Sequence changes in a minibinder designed against HxlR

The target is the HTH-type transcriptional activator HxlR.

Target sequence: MDKTDPIYRADCPSRIVLDQIADKWSMMVLEVLREPQRFNAIKRRLDGVTQRVLTQTLRKLERNGMVKRKVLDGRVLGVEYSLTPLGESLQGPFSILFDWTLGNMAAIQDSQRRYDEQNQRRQN

Starting minibinder sequence: DSYLATLSERELRRLYRRNFRRMQRYYRRYKRAAAAGDPETAAREKRRAIDALFAMMRIEDAIEAKQ

Co-folded model of the target and the binder:
Amino acid sequence: MDKTDPIYRADCPSRIVLDQIADKWSMMVLEVLREPQRFNAIKRRLDGVTQRVLTQTLRKLERNGMVKRKVLDGRVLGVEYSLTPLGESLQGPFSILFDWTLGNMAAIQDSQRRYDEQNQRRQN
Amino acid sequence: DSYLATLSERELRRLYRRNFRRMQRYYRRYKRAAAAGDPETAAREKRRAIDALFAMMRIEDAIEAKQ
């Protein structure tokens, strides 16, 4: 075995893509970027996100090949973010997940309510 | 400076419930449009339902931040 072959290096868990794309802010950013957006437009649509968290999220998505950054050299200097083809390919899988979530919210909330009622009785 | 951060926990819980009702309404419209074979309307209403769901997630974070 060639010891320089990347397949035989010890890789850290950060190579597991799901943790990098399925978190709350990443999913929201990918949804907002169905159309190209400038940083402040994204931040405005995601009320509650800090500039630090949004910067970190966008860098992560860019590093993972989901988002591309374009420097604008028009009248006002700035940066525009958009989805790559790989990022666009996630729209289908996420749409299915969101459809499942939307369709099952009532059942999930009913389960939560029953669990909470059982725990309250145990406390009494 | 976030609008959600300016709200009390009681106001945040009211806003959460409002968005939950919006989500349910848009989801119902989405299912109806899908059944009617109107994919453009179905996609639009599904998008609106997802936006409400994401708003609920952000509101949950704001409530947690007050605890």

All structures and outcomes described here are computational predictions, not experimental measurements.

The binder bearing I50S is predicted to stick to the target far worse than the starting design, which remains the incumbent. I50, on binder helix 2, rests against target F98. The variant cannot be placed reliably on the target, plausibly because a small, polar serine leaves that aromatic ring uncovered.

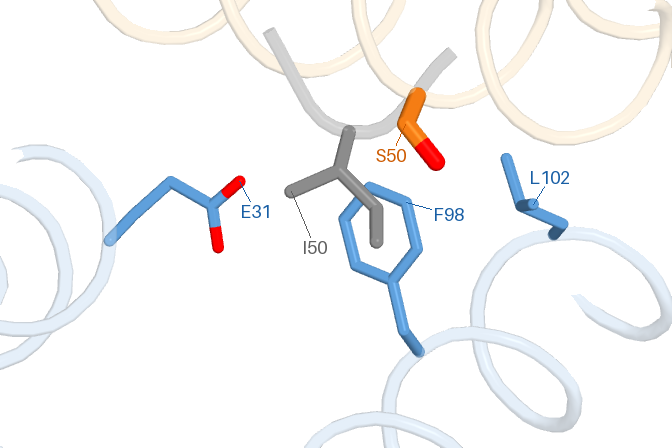
I50S beside target E31, F98 and L102, with the old side chain gray, the new one orange and target residues blue. In every panel, a dashed line is a polar contact in that particular model; only those that persist from model to model count as bonds in the text.

Relative to the incumbent, K46E/I50L is predicted to strongly disfavor complex formation. Binder K46 hydrogen-bonds to target S95 and lies against target D99, whereas the variant has no dependable pose. Glutamate may be repelled by D99, and leucine may fit target F98 differently from isoleucine, but the effects cannot be separated.

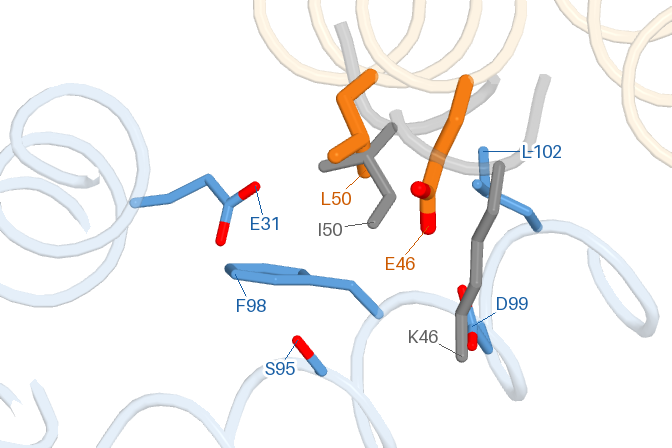
K46E/I50L with target E31, S95, F98, D99 and L102.

I50Y makes predicted binding weaker, and the binder's placement becomes uncertain. Tyrosine could in principle stack on target F98, yet it fails to replace isoleucine, although it costs less than serine. The site appears to prefer a nonpolar side chain of moderate size.

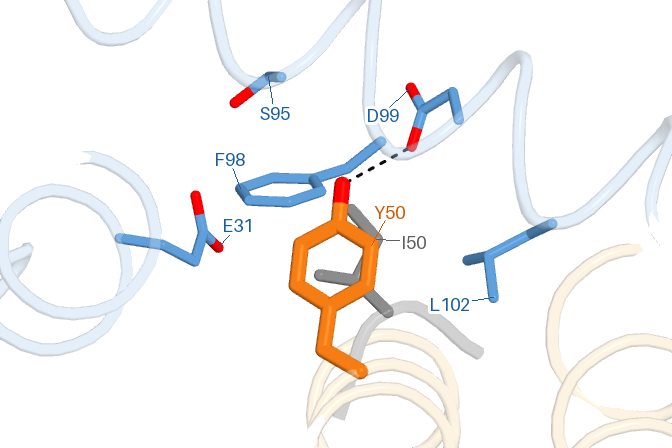
I50Y with target E31, S95, F98, D99 and L102.

Modelled engagement of the target by the Y3F/M23F variant wanes sharply. Binder Y3 reaches target D47 through its backbone, which phenylalanine retains, while M23 on binder helix 1 nestles against target L102 and M105. A rigid ring may fit there less well than flexible methionine, but neither change is tested alone and no reliable complex emerges.

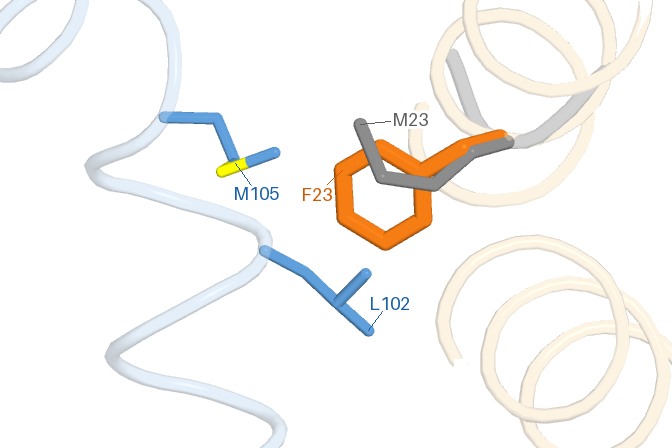
M23F, laid onto the earlier design's pose, with target L102 and M105.

The binder bearing K46R is expected to stick to the target better than the incumbent. Arginine keeps the hydrogen bond to the backbone of target S95 and forms salt bridges with target E31 and D99. Its broad guanidinium group seems suited to spanning these acids, despite the nearby positive charge of target R34. Binder I50 also gains contact with target L102, while binder S2 and Y3 lose their hydrogen bonds to the target. K46R is carried forward.

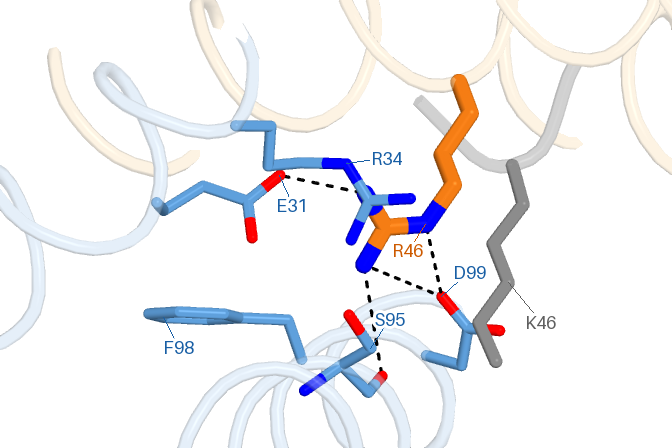
K46R with target E31, R34, S95, F98 and D99.

Relative to the incumbent, R46M/R58F is predicted to disfavor complex formation. Methionine lies against target D99 and L102 but gives up the salt bridges and hydrogen bond of binder R46. At binder position 58, phenylalanine trades contact with target G48 for target W25, M28, L46 and D47. The added packing apparently does not repay the lost polar interactions.

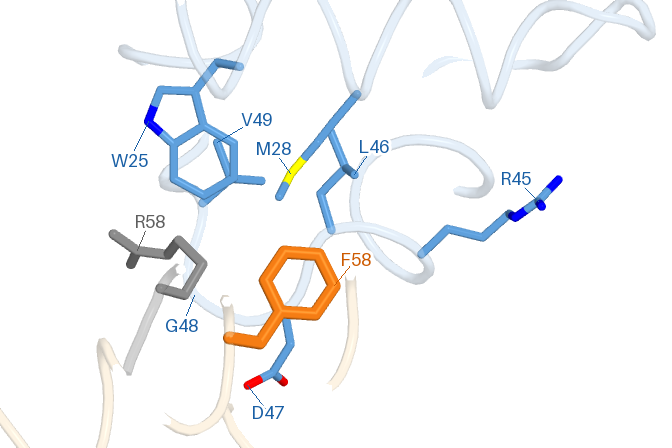
R58F with target W25, M28, L46, D47 and G48.

D51Y/R58L makes computed binding no different to speak of, and the incumbent stays. Binder Y51 replaces a salt bridge to target R45 with a hydrogen bond and touches target V32. Binder L58 meets the same target residues as phenylalanine does, while binder R46 loses its bridge to target E31. Gains and losses may cancel.

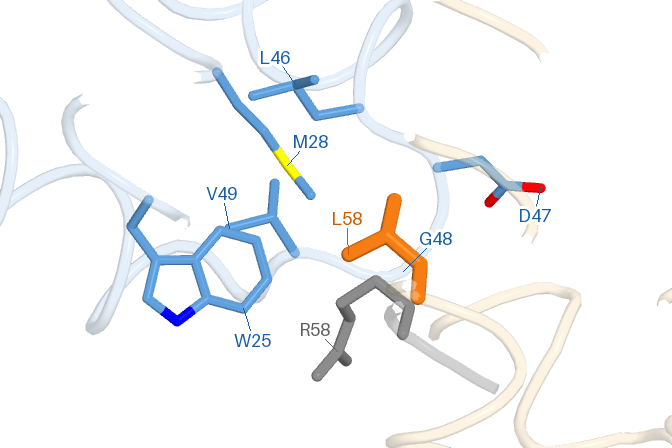
R58L with target W25, M28, L46, D47 and G48.

Predicted engagement by the F20W/Y30F/D51G variant wanes, and its pose is unreliable. In the incumbent, F20 covers target M105, A106 and Q109, Y30 hydrogen-bonds to target D99, and D51 pairs with target R45. The bulk of tryptophan, the missing hydroxyl, the lost charge or a helix loosened by glycine could each contribute.

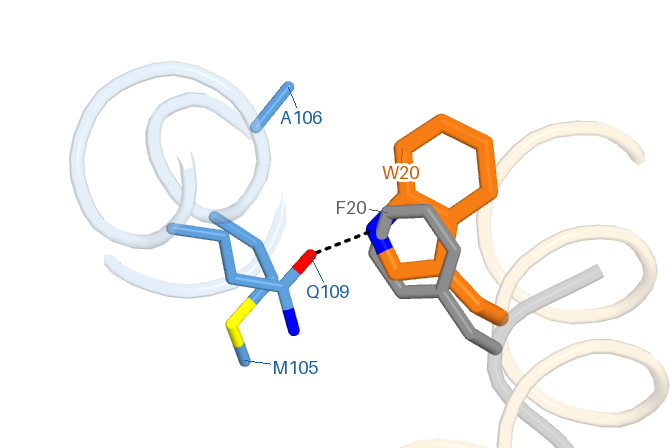
F20W with target M105, A106 and Q109.

The binder bearing M23L/F54R/D61Q is predicted to stick far worse than the incumbent, with no trustworthy placement. Binder F54 sits against target M28, E31, L46 and F98, a largely nonpolar patch where burying arginine would probably be costly. However, the variant also alters binder M23, beside target L102 and M105, and removes the charge that pairs binder D61 with target K24.

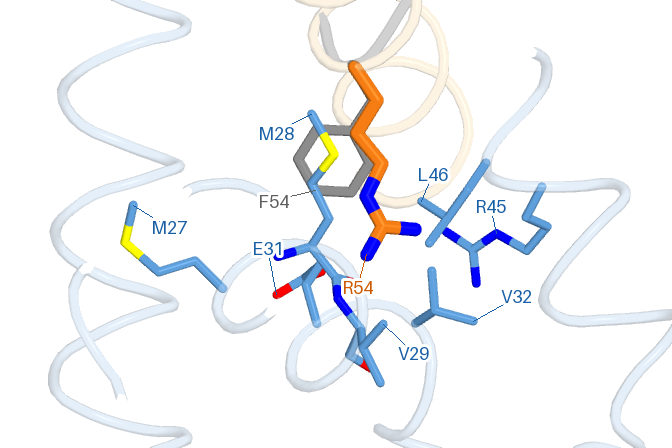
F54R, laid onto the earlier design's pose, with target M27, M28, E31, V32 and L46.

Relative to the incumbent, Y30H seems to leave modelled complex formation unaffected, and it is not retained. Histidine makes no persistent target contact, so the hydrogen bond from binder Y30 to target D99 appears dispensable, perhaps because binder R46 already engages that acid.

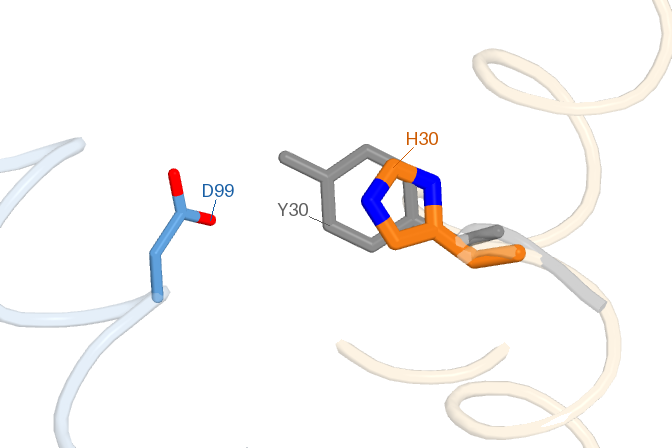
Y30H with target D99.

F20M/A55R makes predicted binding stronger, and both changes are kept. Binder M20 touches target M105, A106 and Q109 just as phenylalanine does, and neither alanine nor arginine at binder position 55 has a steady partner in these models. Binder R46 gains a further hydrogen bond to target S95, but the contacts do not clearly explain the improvement.

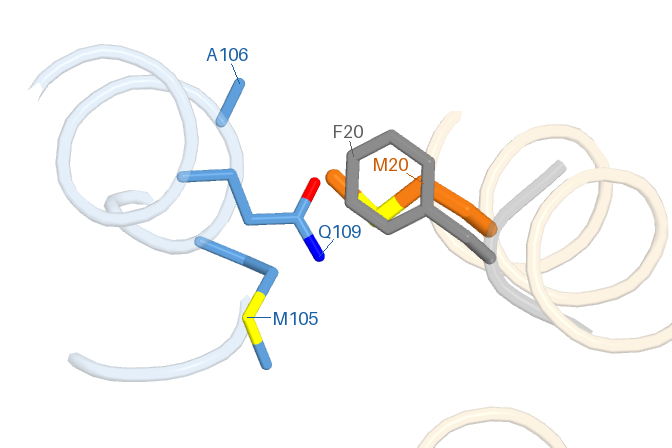
F20M with target M105, A106 and Q109.

Computed engagement by the L53A variant falls steeply. Binder L53 presses against target T101 and L102, whereas alanine only grazes target L102 and M105. Binder R46 also loses its new hydrogen bond to target S95. Shortening the leucine probably leaves a cavity in the hydrophobic center of the interface.

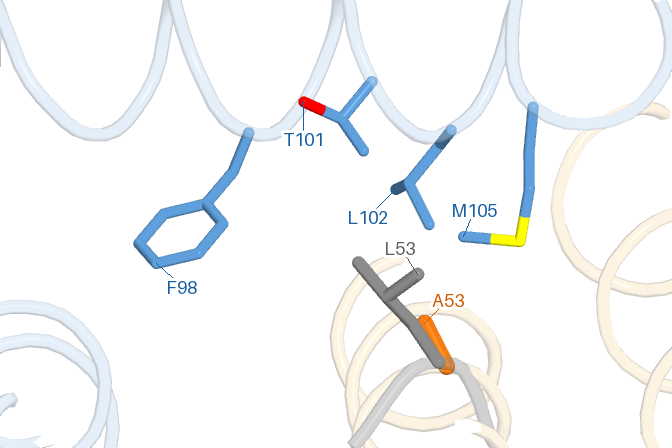
L53A with target F98, T101, L102 and M105.

The binder bearing Y16Q/R58H/D61S is expected to stick better than the incumbent, and replaces it. Binder H58 hydrogen-bonds to target D47 and stays against target G48, without the positive charge that R58 holds near target K24. Binder Q16 gives up the tyrosine's hydrogen bond to target Q109, and binder S61 loses the salt bridge to K24. Relief of repulsion, along with new contact between binder L53 and target F98, may outweigh these losses, though no single change can be credited.

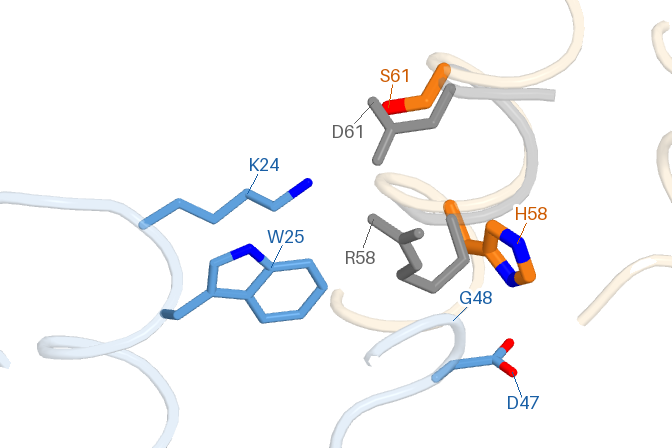
R58H/D61S with target K24, W25, D47 and G48.

Relative to the incumbent, T6S/M23L is predicted to leave complex formation about the same, and it is not adopted. Binder position 6, in a loop, has no lasting target contact, and L23 preserves the methionine's packing against target L102 and M105. This tolerance suggests that the loss with M23L/F54R/D61Q stems from its other changes.

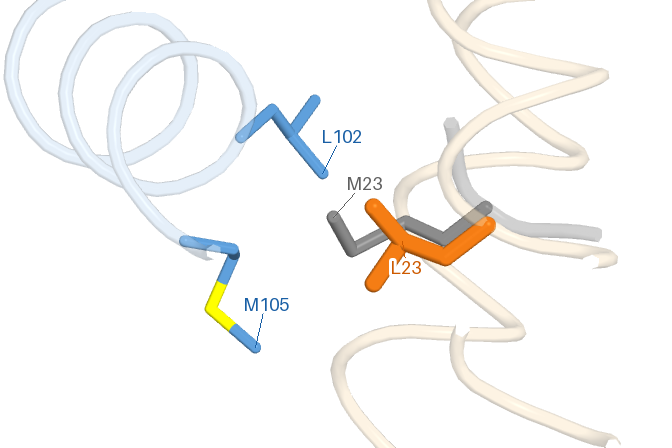
M23L with target L102 and M105.

R46Y/L53Y/F54R makes predicted binding far weaker and yields no credible arrangement of the complex. It removes the arginine that bridges target E31 and D99, puts a larger ring against target F98, T101 and L102, and introduces a charge beside target M28 and F98. Any of these could be disruptive.

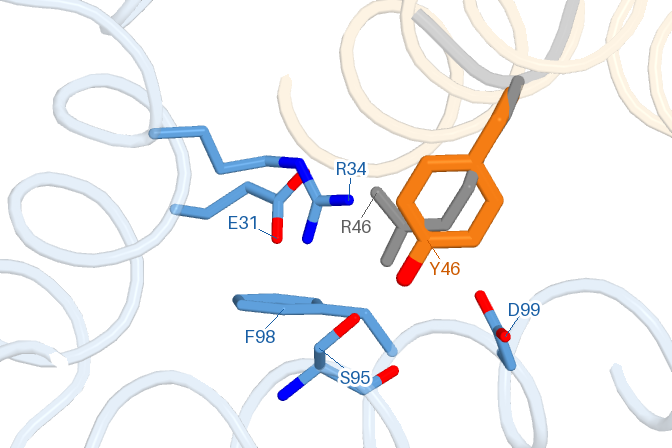
R46Y, laid onto the earlier design's pose, with target E31, R34, S95, F98 and D99.

Modelled engagement by the M20L/R47Y variant drops sharply. Binder L20 keeps contact with target M105 but loses target A106. Binder Y47 lies against target R45, as arginine does, and adds a hydrogen bond through its own backbone, while binder I50 loses contact with target E31. These modest shifts do not account for so large a decline.

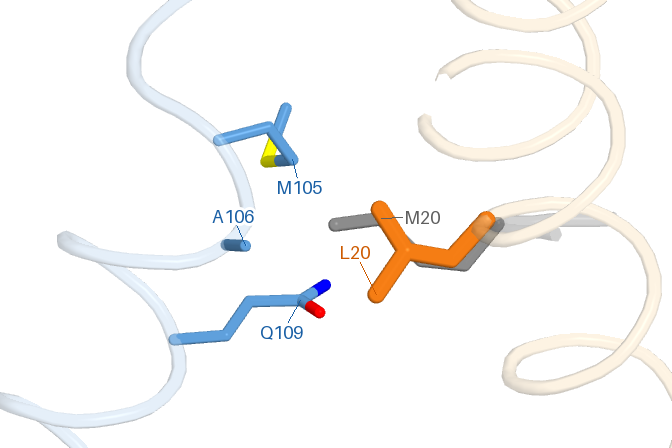
M20L with target M105, A106 and Q109.

The binder bearing T6S alone is predicted to stick about as well as the incumbent, which stays. Neither threonine nor serine holds a contact with the target, consistent with a conservative change outside the interface.

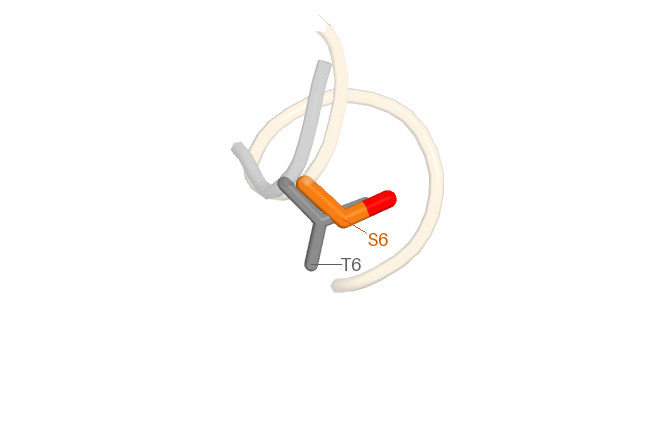
T6S, with no target residue close enough to be drawn.

Relative to the incumbent, L4I/E45W is predicted to favor complex formation, and both changes are kept. Binder I4 only brushes target D47, where leucine has no steady contact, and binder position 45 has no regular target partner before or after. A hydrogen bond appears between binder E60 and target Q109, so the benefit may be indirect, but its cause is unclear.

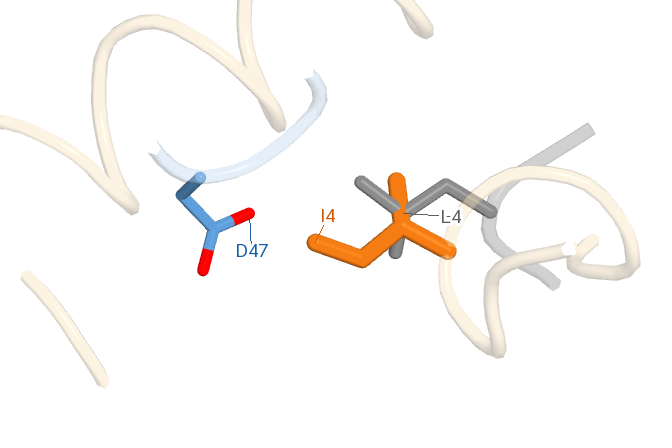
L4I with target D47.

The best design overall carries L4I/Y16Q/F20M/E45W/K46R/A55R/R58H/D61S. Its interface is modelled with confidence, and it is predicted to bind far better than the starting design.

Final sequence: DSYIATLSERELRRLQRRNMRRMQRYYRRYKRAAAAGDPETAARWRRRAIDALFRMMHIESAIEAKQ

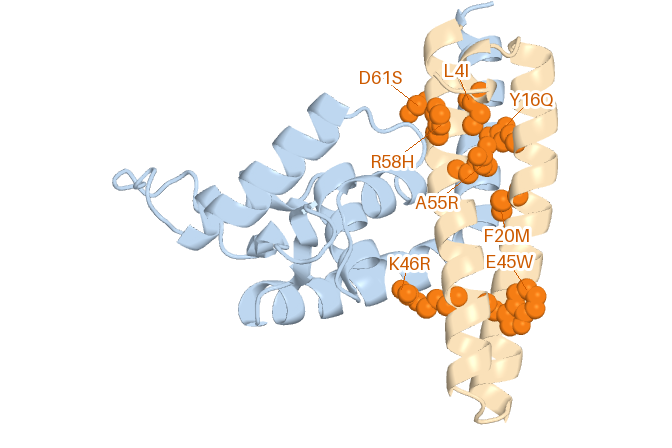
The final complex, with the target pale blue, the binder pale orange and side chains that differ from the start as orange spheres.

For this target, the predictions favor a hydrophobic face on binder helix 2, with I50, L53 and F54 covering target M28, F98, T101 and L102. Single changes support isoleucine at position 50 and leucine at 53, whereas the case for phenylalanine at 54 rests on combined changes. Binder helix 1 extends this surface over target L102, M105 and Q109, with methionine at position 20 and either methionine or leucine at 23.

Around that core, the predictions favor arginine at binder position 46, reaching target E31, S95 and D99. The best design also pairs binder D51 with target R45, and binder R55 and H58 with target D47, although their separate contributions are unknown. Binder positions 6 and 30 tolerate serine and histidine, respectively. The changes to avoid are serine or tyrosine at binder position 50 and truncation at 53. With less certainty, because they occur only in combination, the predictions also disfavor removing the positive charge at 46, placing arginine at 54, introducing larger rings at 20 or 23, and pairing leucine at 20 with tyrosine at 47.